# Minibinder mutations against a SpoIIAA-like protein from Hymenobacter mucosus

Target sequence: MPSSFHFESTCFSNAACTVVCSSAGYVRLNWTAAVASTFALQQVYEQTTLAMQRLGLNKILSNHAHRRPISAEMQQWLAEVWVPKAIHDANYGYCAIVESEEALTRLAVRAVGTVVGKQISFRYFNTVAEAEEWLTAQ

Starting binder, 80 residues: NDDDVLAEAMEDLLLRALRLALREAERRGASSNTVEKLRMNVDWFESYVRRARRRRRRGGSAGSEDVRRAARIVAADLFF

In silico complex, binder last:
């Protein structure tokens, strides 16, 4: 018997990712292991912003358990086009990243944060459950 | 000048952190996805630093704000 009601719906799906909207107040990106075109990757991020706008959400849970590395061109597009637009259009403010090897990236993440400064609140987790707990407390 | 000194310190901080993360991932036998992500970011940022320092030597502009922009590009792969 559920002690609380949870509802999730798929907002968008393609070969790269299933974008899920959660009644817990965030959008979840469930990345596949597929090697995806720039177009398919950009669709995921654009649909994520639209979902956040439509539902009044500003939090993302990105599940990187299977996610493939992306090209430098895609990184540049994310940093210079998508992130500013998501902040402006949806007040995007929080990202929880689920990464099984997060400890290995922690030093790089901290160094990047020191150089970049605050833009969005980011945090790494080993599990979806931990990431959800953090996001709902924000 | 002072901004060039800051920019180079920021570059050194990021390079050191990225290289250490990659070395530790390789040493521990991390997944190929993790190693590939770190390798790509190390390679990209090393290339950026070479170009930026060449530009400074030629009297061009490559200051601390340019380093922050480059760091945001590295951040995009790590954070999204």

The site lies between two helical stretches of the target, one bearing Leu104, Leu107, Val109 and Val115 and the other Gln75, Leu78 and Trp82. The target's strands add Cys95, Ile97, Phe122 and Tyr124, and its polar groups include Tyr45, Ser62, Arg67, Tyr92, Glu99 and Glu101. The binder meets this surface with three helices and a short C-terminal tail.

All structures and outcomes here are computed rather than measured, so real binding may differ. Each design mutates the baseline, meaning the best binder so far, and is compared with it.

## 1. Binder positions 31 and 77

After mutating serine 31 to histidine and aspartate 77 to isoleucine, the binder shows a large predicted loss in affinity. Ser31, in a loop, hydrogen bonds to target Glu101. Asp77, ending helix 3, forms a salt bridge with target Arg67 and rests against Ile70 and Gln75. Isoleucine cannot make polar side-chain contacts, but the variant has no reliable modelled placement, so the cause is uncertain. Neither mutation is kept.

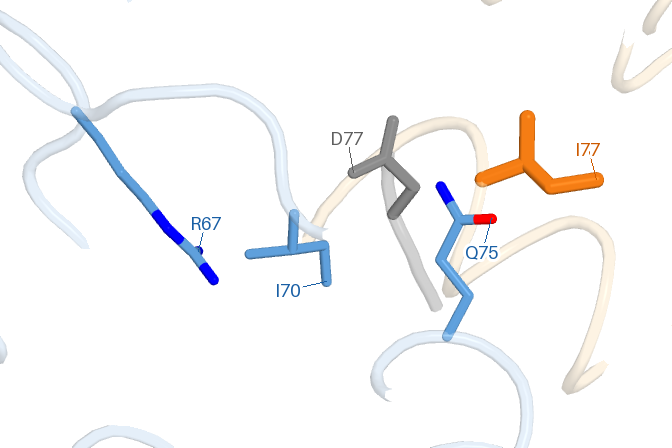
Aspartate 77 to isoleucine near target Arg67, Ile70 and Gln75, with the old side chain gray, the new one orange and target residues blue. Each close-up shows one of several predicted models, with close polar atoms joined by dashes; the description keeps to bonds found in a majority of the models.

## 2. Binder position 21

Put simply, alanine 21 to leucine is predicted to make the binder stick less tightly. Ala21, in helix 1, only grazes target Leu104 and Ala108. Leucine packs against target Leu107 and Ala108, but binder Ala17 and Leu20 lose their hold on Leu107. The extra bulk probably props the helix away from the surface, and alanine stays.

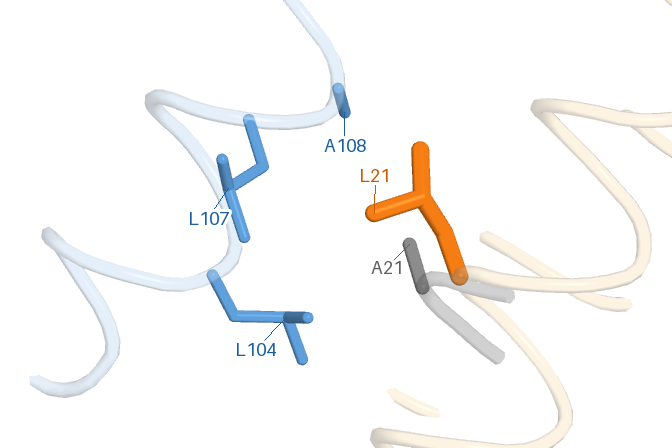
Alanine 21 to leucine beside target Leu104, Leu107 and Ala108.

## 3. Binder position 20

For the leucine 20 to lysine variant, computed affinity is on par with the baseline. Both side chains lie against target Leu107 from helix 1. Lysine's hydrocarbon stem can presumably stand in for leucine while its charge reaches water. The baseline is unchanged.

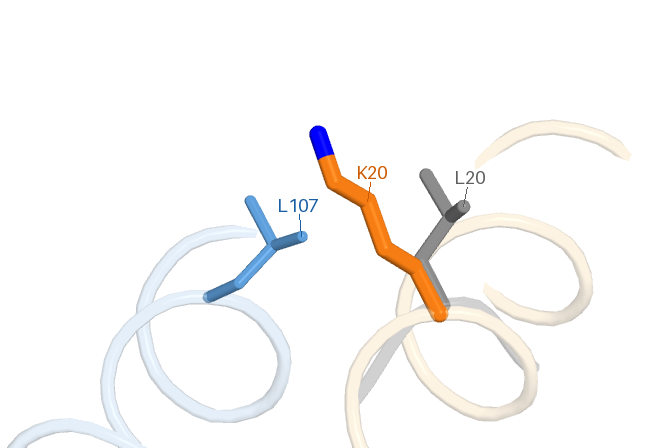
Leucine 20 to lysine beside target Leu107.

## 4. Binder position 79

After phenylalanine 79 to glutamine, the binder is expected to roughly match the baseline in affinity. In the tail, Phe79 contacts target Val109, Val112, Phe122 and Tyr124, whereas glutamine retains only Phe122. The contacts do not explain why so much packing can go at no clear cost, though they suggest the ring is dispensable. The mutation is not adopted.

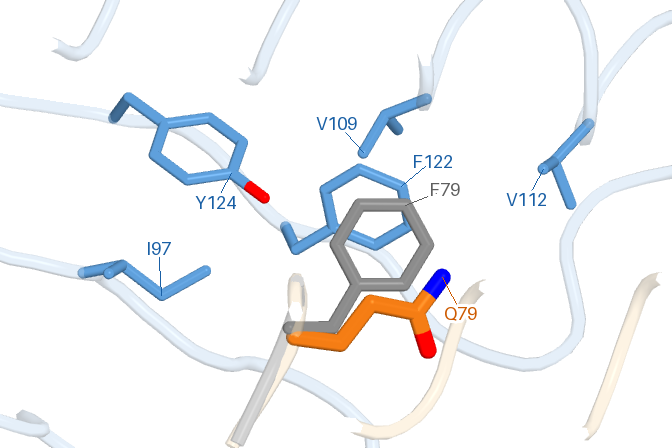
Phenylalanine 79 to glutamine among target Ile97, Val109, Val112, Phe122 and Tyr124.

## 5. Binder position 76

Alanine 76 to tyrosine makes the binder stick less tightly in the prediction. Ala76, in helix 3, sits against target Gln75 and Leu78. Tyrosine instead reaches target Ala79 and Val83 and hydrogen bonds to Gln119. Meanwhile binder Phe79 loses target Val112 and Tyr124, and binder Phe80 loses its backbone bond to target Ser62. The ring appears to displace the tail, and it is not kept.

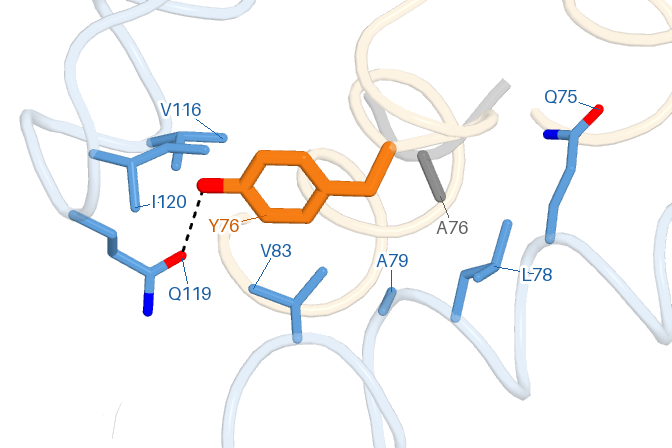
Alanine 76 to tyrosine near target Gln75, Leu78, Ala79, Val83 and Gln119.

## 6. Binder positions 69 and 73

In silico, the variant with arginine 69 to lysine and isoleucine 73 to alanine falls far below the baseline in predicted affinity. In the baseline's helix 3, Arg69 forms a salt bridge with target Glu80, and Ile73 packs against target Gln75 and Gln76. Lysine preserves the charge, while alanine removes most of a packing surface. With no dependable model of the complex, neither mutation can be singled out, and both are dropped.

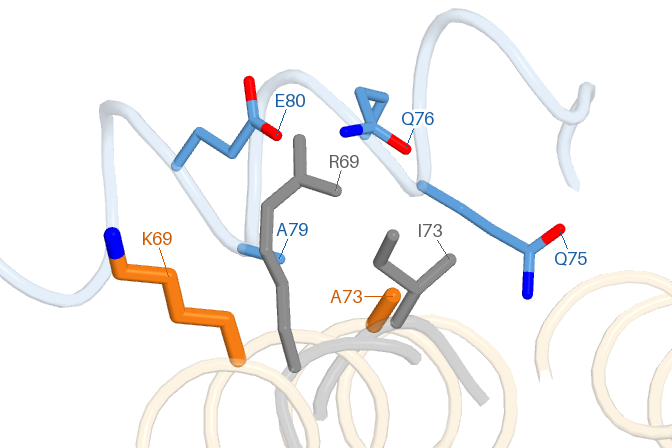
Isoleucine 73 to alanine and arginine 69 to lysine near target Gln75, Gln76, Ala79 and Glu80.

## 7. Binder positions 79 and 80

After phenylalanine 79 to isoleucine and phenylalanine 80 to glutamine, the binder shows a predicted gain in affinity. Ile79 keeps target Phe122 and adds Cys95, giving up Val109, Val112 and Tyr124. Like Phe80, Gln80 packs against target Tyr45 and Trp82 and makes backbone hydrogen bonds to Tyr45 and Ser62. It loses target Val83 and His64 but gains a hydrogen bond to Tyr92.

Binder Leu78 also settles against target Val109. A slimmer tail with a polar end may suit this partly polar pocket, although the credit cannot be divided between the mutations. Both enter the baseline.

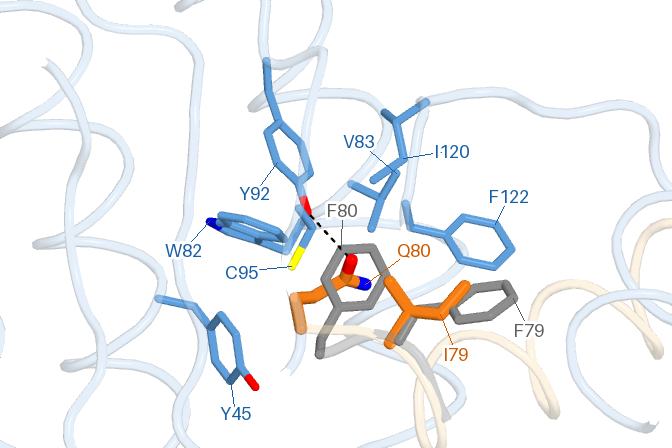
Phenylalanine 80 to glutamine and phenylalanine 79 to isoleucine among target Tyr45, Trp82, Tyr92, Cys95 and Phe122.

## 8. Binder positions 24 and 78

Together, glutamate 24 to aspartate and leucine 78 to glutamine are predicted to loosen binding. In helix 1, either acid touches target Leu104. In the tail, Gln78 keeps the backbone hydrogen bond to target Tyr124 but loses leucine's packing against Val109. A polar amide plausibly suits that hydrophobic spot poorly, but binder Arg28 also loses target Leu104, so either mutation may contribute. Neither is kept.

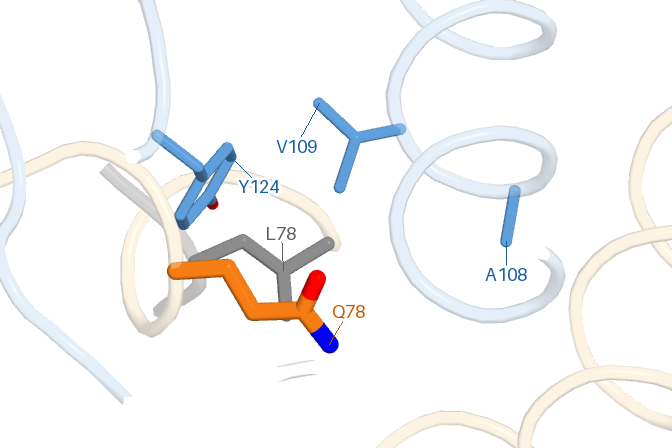
Leucine 78 to glutamine near target Ala108, Val109 and Tyr124.

## 9. Binder position 77

The aspartate 77 to serine variant improves on the baseline's computed affinity. In the current baseline, Asp77 merely leans on target Gln75, without its original salt bridge. Serine hydrogen bonds to Gln75, touches target Ile70 and bonds through its backbone to target Arg67. A small neutral hydroxyl is likely easier to bury here than an unpaired charge. Ser77 joins the baseline.

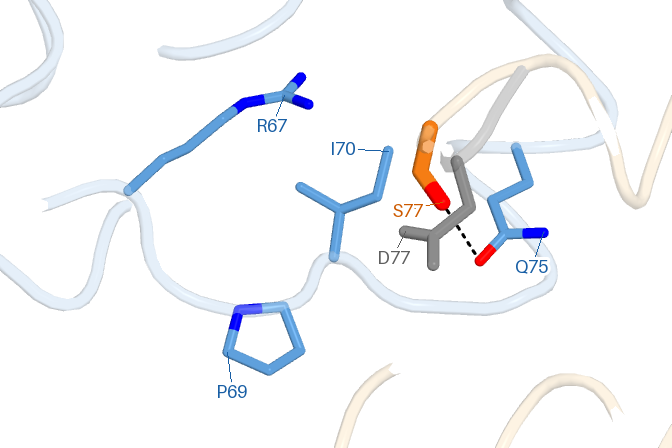
Aspartate 77 to serine near target Arg67, Pro69, Ile70 and Gln75.

## 10. Binder position 72

After arginine 72 to asparagine, the binder is expected to lose affinity relative to the baseline. The long Arg72 side chain, in helix 3, lies against target Val116. Asparagine trades this for a hydrogen bond to target Gln119, and the distant binder Ser31 loses its bonds to target Glu101. The new bond apparently does not repay these losses, so arginine stays.

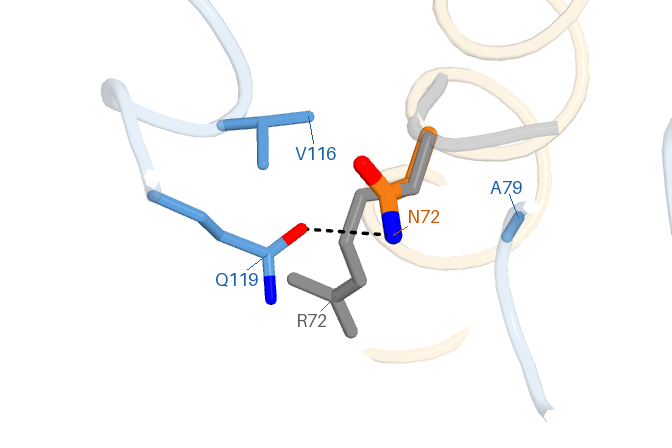
Arginine 72 to asparagine near target Ala79, Val116 and Gln119.

## 11. Binder positions 34 and 76

Put simply, threonine 34 to aspartate with alanine 76 to serine is predicted to make the binder stick far less tightly. Thr34, in helix 2, hydrogen bonds to target Glu101. Asp34 bonds to target Ser100 instead and brings a negative charge close to Glu99 and Glu101, while binder Ser31 loses its bonds to Glu101.

Ser76 still touches target Leu78 and Ala79 and bonds to the Gln75 backbone, but puts a hydroxyl against nonpolar neighbours. Charge repulsion, that burial or both could be responsible. The pair is discarded.

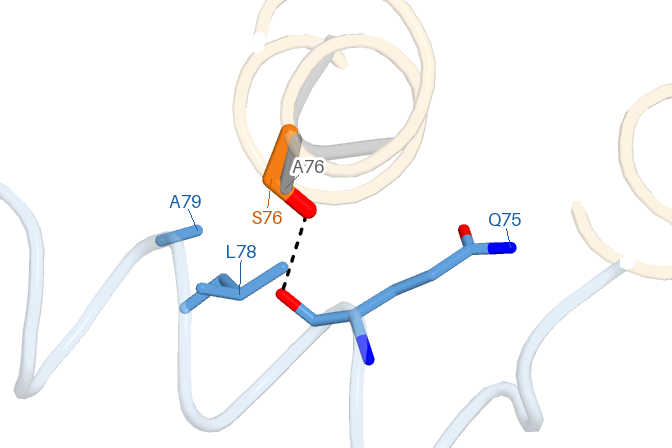
Alanine 76 to serine beside target Gln75, Leu78 and Ala79.

## 12. Binder positions 25 and 79

With alanine 25 to threonine and isoleucine 79 to leucine, modelled affinity declines from the baseline. In helix 1, Thr25 packs against target Leu104, which alanine only brushes. Leu79 keeps target Phe122 but exchanges Cys95 for Ile97, and binder Ser31 loses a hydrogen bond to target Glu101. These modest shifts do not clearly explain the decline. Neither mutation is carried forward.

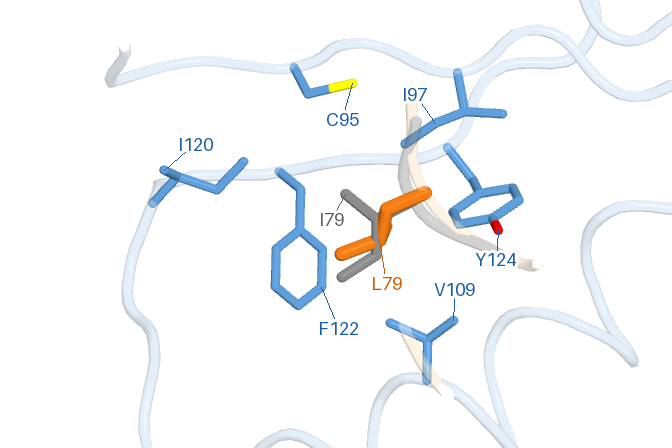
Isoleucine 79 to leucine among target Cys95, Ile97, Val109, Phe122 and Tyr124.

## 13. Binder position 31

After serine 31 to aspartate, predicted affinity stays about level with the baseline. Asp31 keeps the backbone hydrogen bond to target Glu101 and redirects its side chain to target Ser100. It sits near the like charges of target Glu99 and Glu101, and binder Thr34 switches its bond from Glu101 to Glu99. The rearranged bonds may offset the repulsion. Serine is retained.

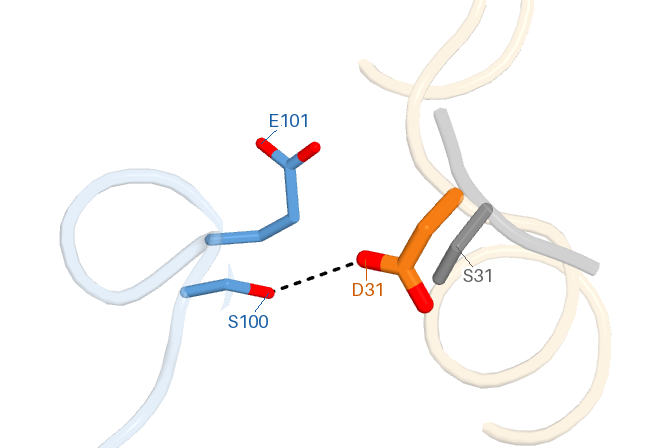
Serine 31 to aspartate beside target Ser100 and Glu101.

## 14. Binder positions 68 and 76

Arginine 68 to aspartate with alanine 76 to glycine is expected to make the binder stick much less tightly. Arg68 only skims target Val115 and Val116, while Ala76 nestles against target Gln75, Leu78 and Ala79. Glycine removes that methyl group, and both replacements tend to destabilize helices, which could weaken helix 3. This is speculative, since the variant's position on the target is uncertain. Both are dropped.

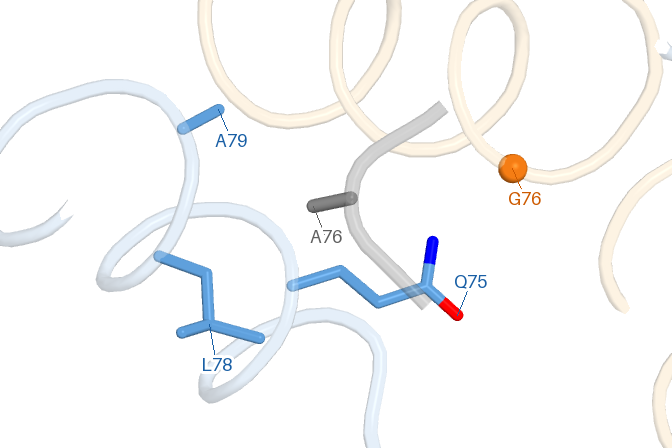
Alanine 76 to glycine near target Gln75, Leu78 and Ala79, with the variant superimposed on the earlier design's pose.

## 15. Binder position 78

In silico, the leucine 78 to phenylalanine variant has better predicted affinity than the baseline. Phenylalanine preserves leucine's packing against target Val109 and the backbone bond to Tyr124, and also reaches target Thr105. The larger ring seems to cover this patch more fully, consistent with the decline when glutamine sits here in design 8. Phe78 enters the baseline.

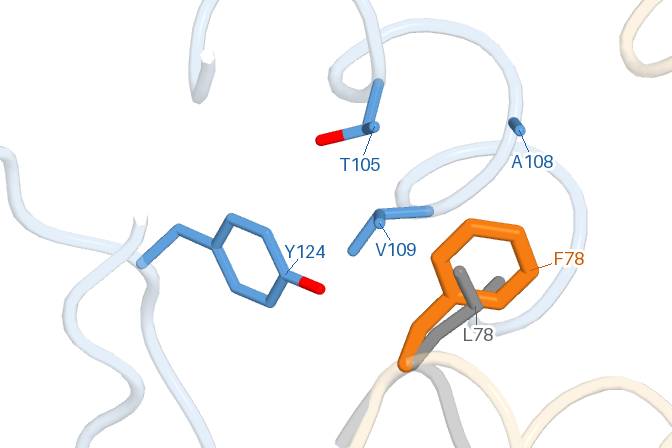
Leucine 78 to phenylalanine near target Thr105, Ala108, Val109 and Tyr124.

## 16. Binder position 79

After isoleucine 79 to arginine, the binder shows a large computed loss in affinity. Ile79 packs against target Cys95 and Phe122, but arginine finds no stable partner. Binder Ser77 and Gln80 also lose their hydrogen bonds to target Gln75 and Tyr92, respectively. Since neutral glutamine is tolerated here in design 4, arginine's charge or length probably keeps it out of the pocket. Isoleucine stays.

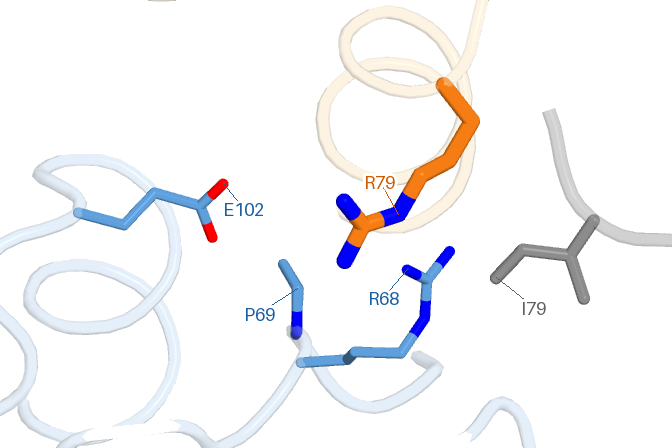
Isoleucine 79 to arginine with target Arg68, Pro69 and Glu102, and the old binder superimposed on the new pose.

## 17. Binder position 20

Put simply, leucine 20 to isoleucine leaves the binder predicted to stick about as well as before. Isoleucine rests on target Leu107, as leucine and lysine do, suggesting that this position needs some hydrocarbon surface but no exact shape. The baseline keeps leucine.

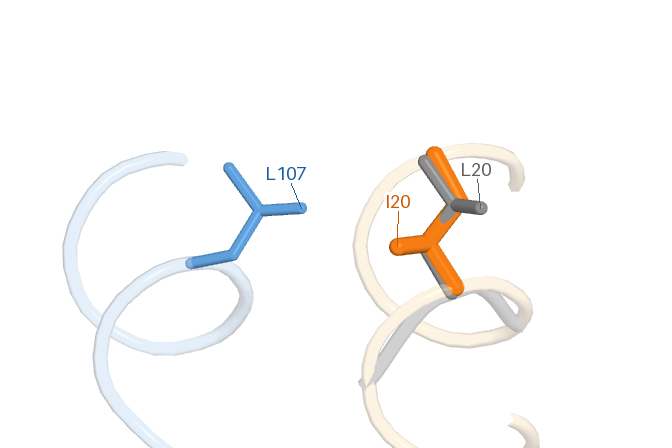
Leucine 20 to isoleucine beside target Leu107.

## 18. Binder positions 77 and 80

For the variant with serine 77 to glutamate and glutamine 80 to aspartate, modelled affinity declines steeply. Glu77 replaces serine's hydrogen bond to target Gln75 with one to the Ile70 backbone. Asp80 bonds to target Tyr45, Ser62, His64 and Tyr92 and forms a salt bridge with Arg67. However, it gives up target Trp82, and binder Ile79 loses target Cys95.

Stripping water from two more carboxylates near the already negative C-terminus may cost more than these bonds return. Neither mutation is kept.

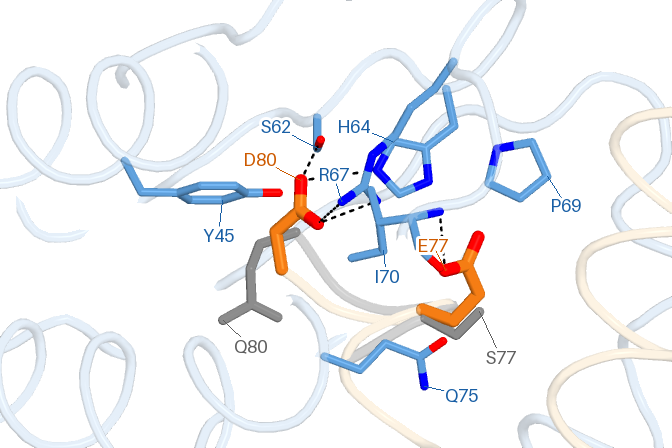
Glutamine 80 to aspartate and serine 77 to glutamate near target Tyr45, Ser62, His64, Arg67, Ile70 and Gln75.

## 19. Binder positions 38 and 41

After leucine 38 to valine and asparagine 41 to histidine, both in helix 2, the binder is expected to lose much of its affinity. Leu38 lightly touches target Leu104 and Ala108, and the shorter valine makes no lasting contact. His41 only grazes target Gln75, losing asparagine's hydrogen bond. The lost bond or poorer packing of helix 2 could explain the result. Both mutations are discarded.

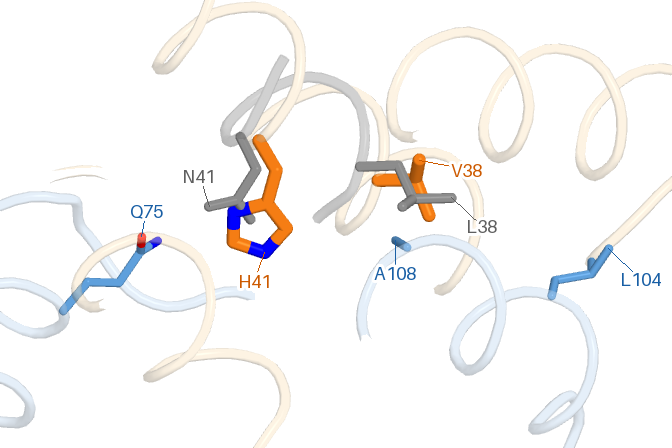
Asparagine 41 to histidine and leucine 38 to valine near target Gln75, Leu104 and Ala108.

## The best design

Design 15 is the best overall, with far higher predicted affinity than the starting binder and a confidently modelled interface. It carries aspartate 77 to serine, leucine 78 to phenylalanine, phenylalanine 79 to isoleucine and phenylalanine 80 to glutamine.

Final sequence: NDDDVLAEAMEDLLLRALRLALREAERRGASSNTVEKLRMNVDWFESYVRRARRRRRRGGSAGSEDVRRAARIVAASFIQ

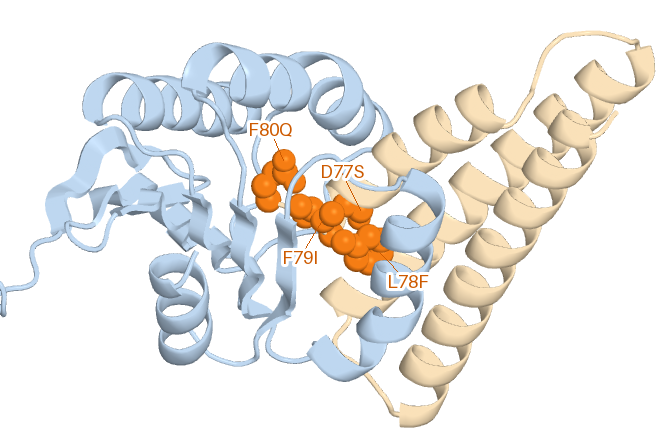
The whole final complex, with the target pale blue, the binder pale orange and side chains that differ from the start as orange spheres.

## What this target wants from a binder

The predictions favor a closely fitted C-terminal end. Binder position 77 suits a small neutral hydrogen bonder facing target Gln75, and position 78 a large hydrophobic side chain over target Thr105 and Val109. Isoleucine at 79, against target Cys95 and Phe122, is favored together with glutamine at 80, which both packs and hydrogen bonds among target Tyr45, Trp82 and Tyr92.

Elsewhere, the models keep binder Met10, Leu13, Leu14 and Ala17 against the target helix running from Leu107 to Val115, with some freedom at position 20. They favor alanine at binder positions 21 and 76 and the long Arg72 over target Val116. Binder Ser31, Thr34 and Lys37 engage target Glu99 and Glu101, while binder Asn41 and Ile73 hold target Gln75, although Thr34, Asn41 and Ile73 are tested only in paired mutations and Lys37 not at all.

The predictions argue against bulk at binder positions 21 and 76, arginine at 79 and, less certainly, added acids at 34, 77 and 80. A new hydrogen bond or salt bridge is not expected to help when it costs the surrounding fit.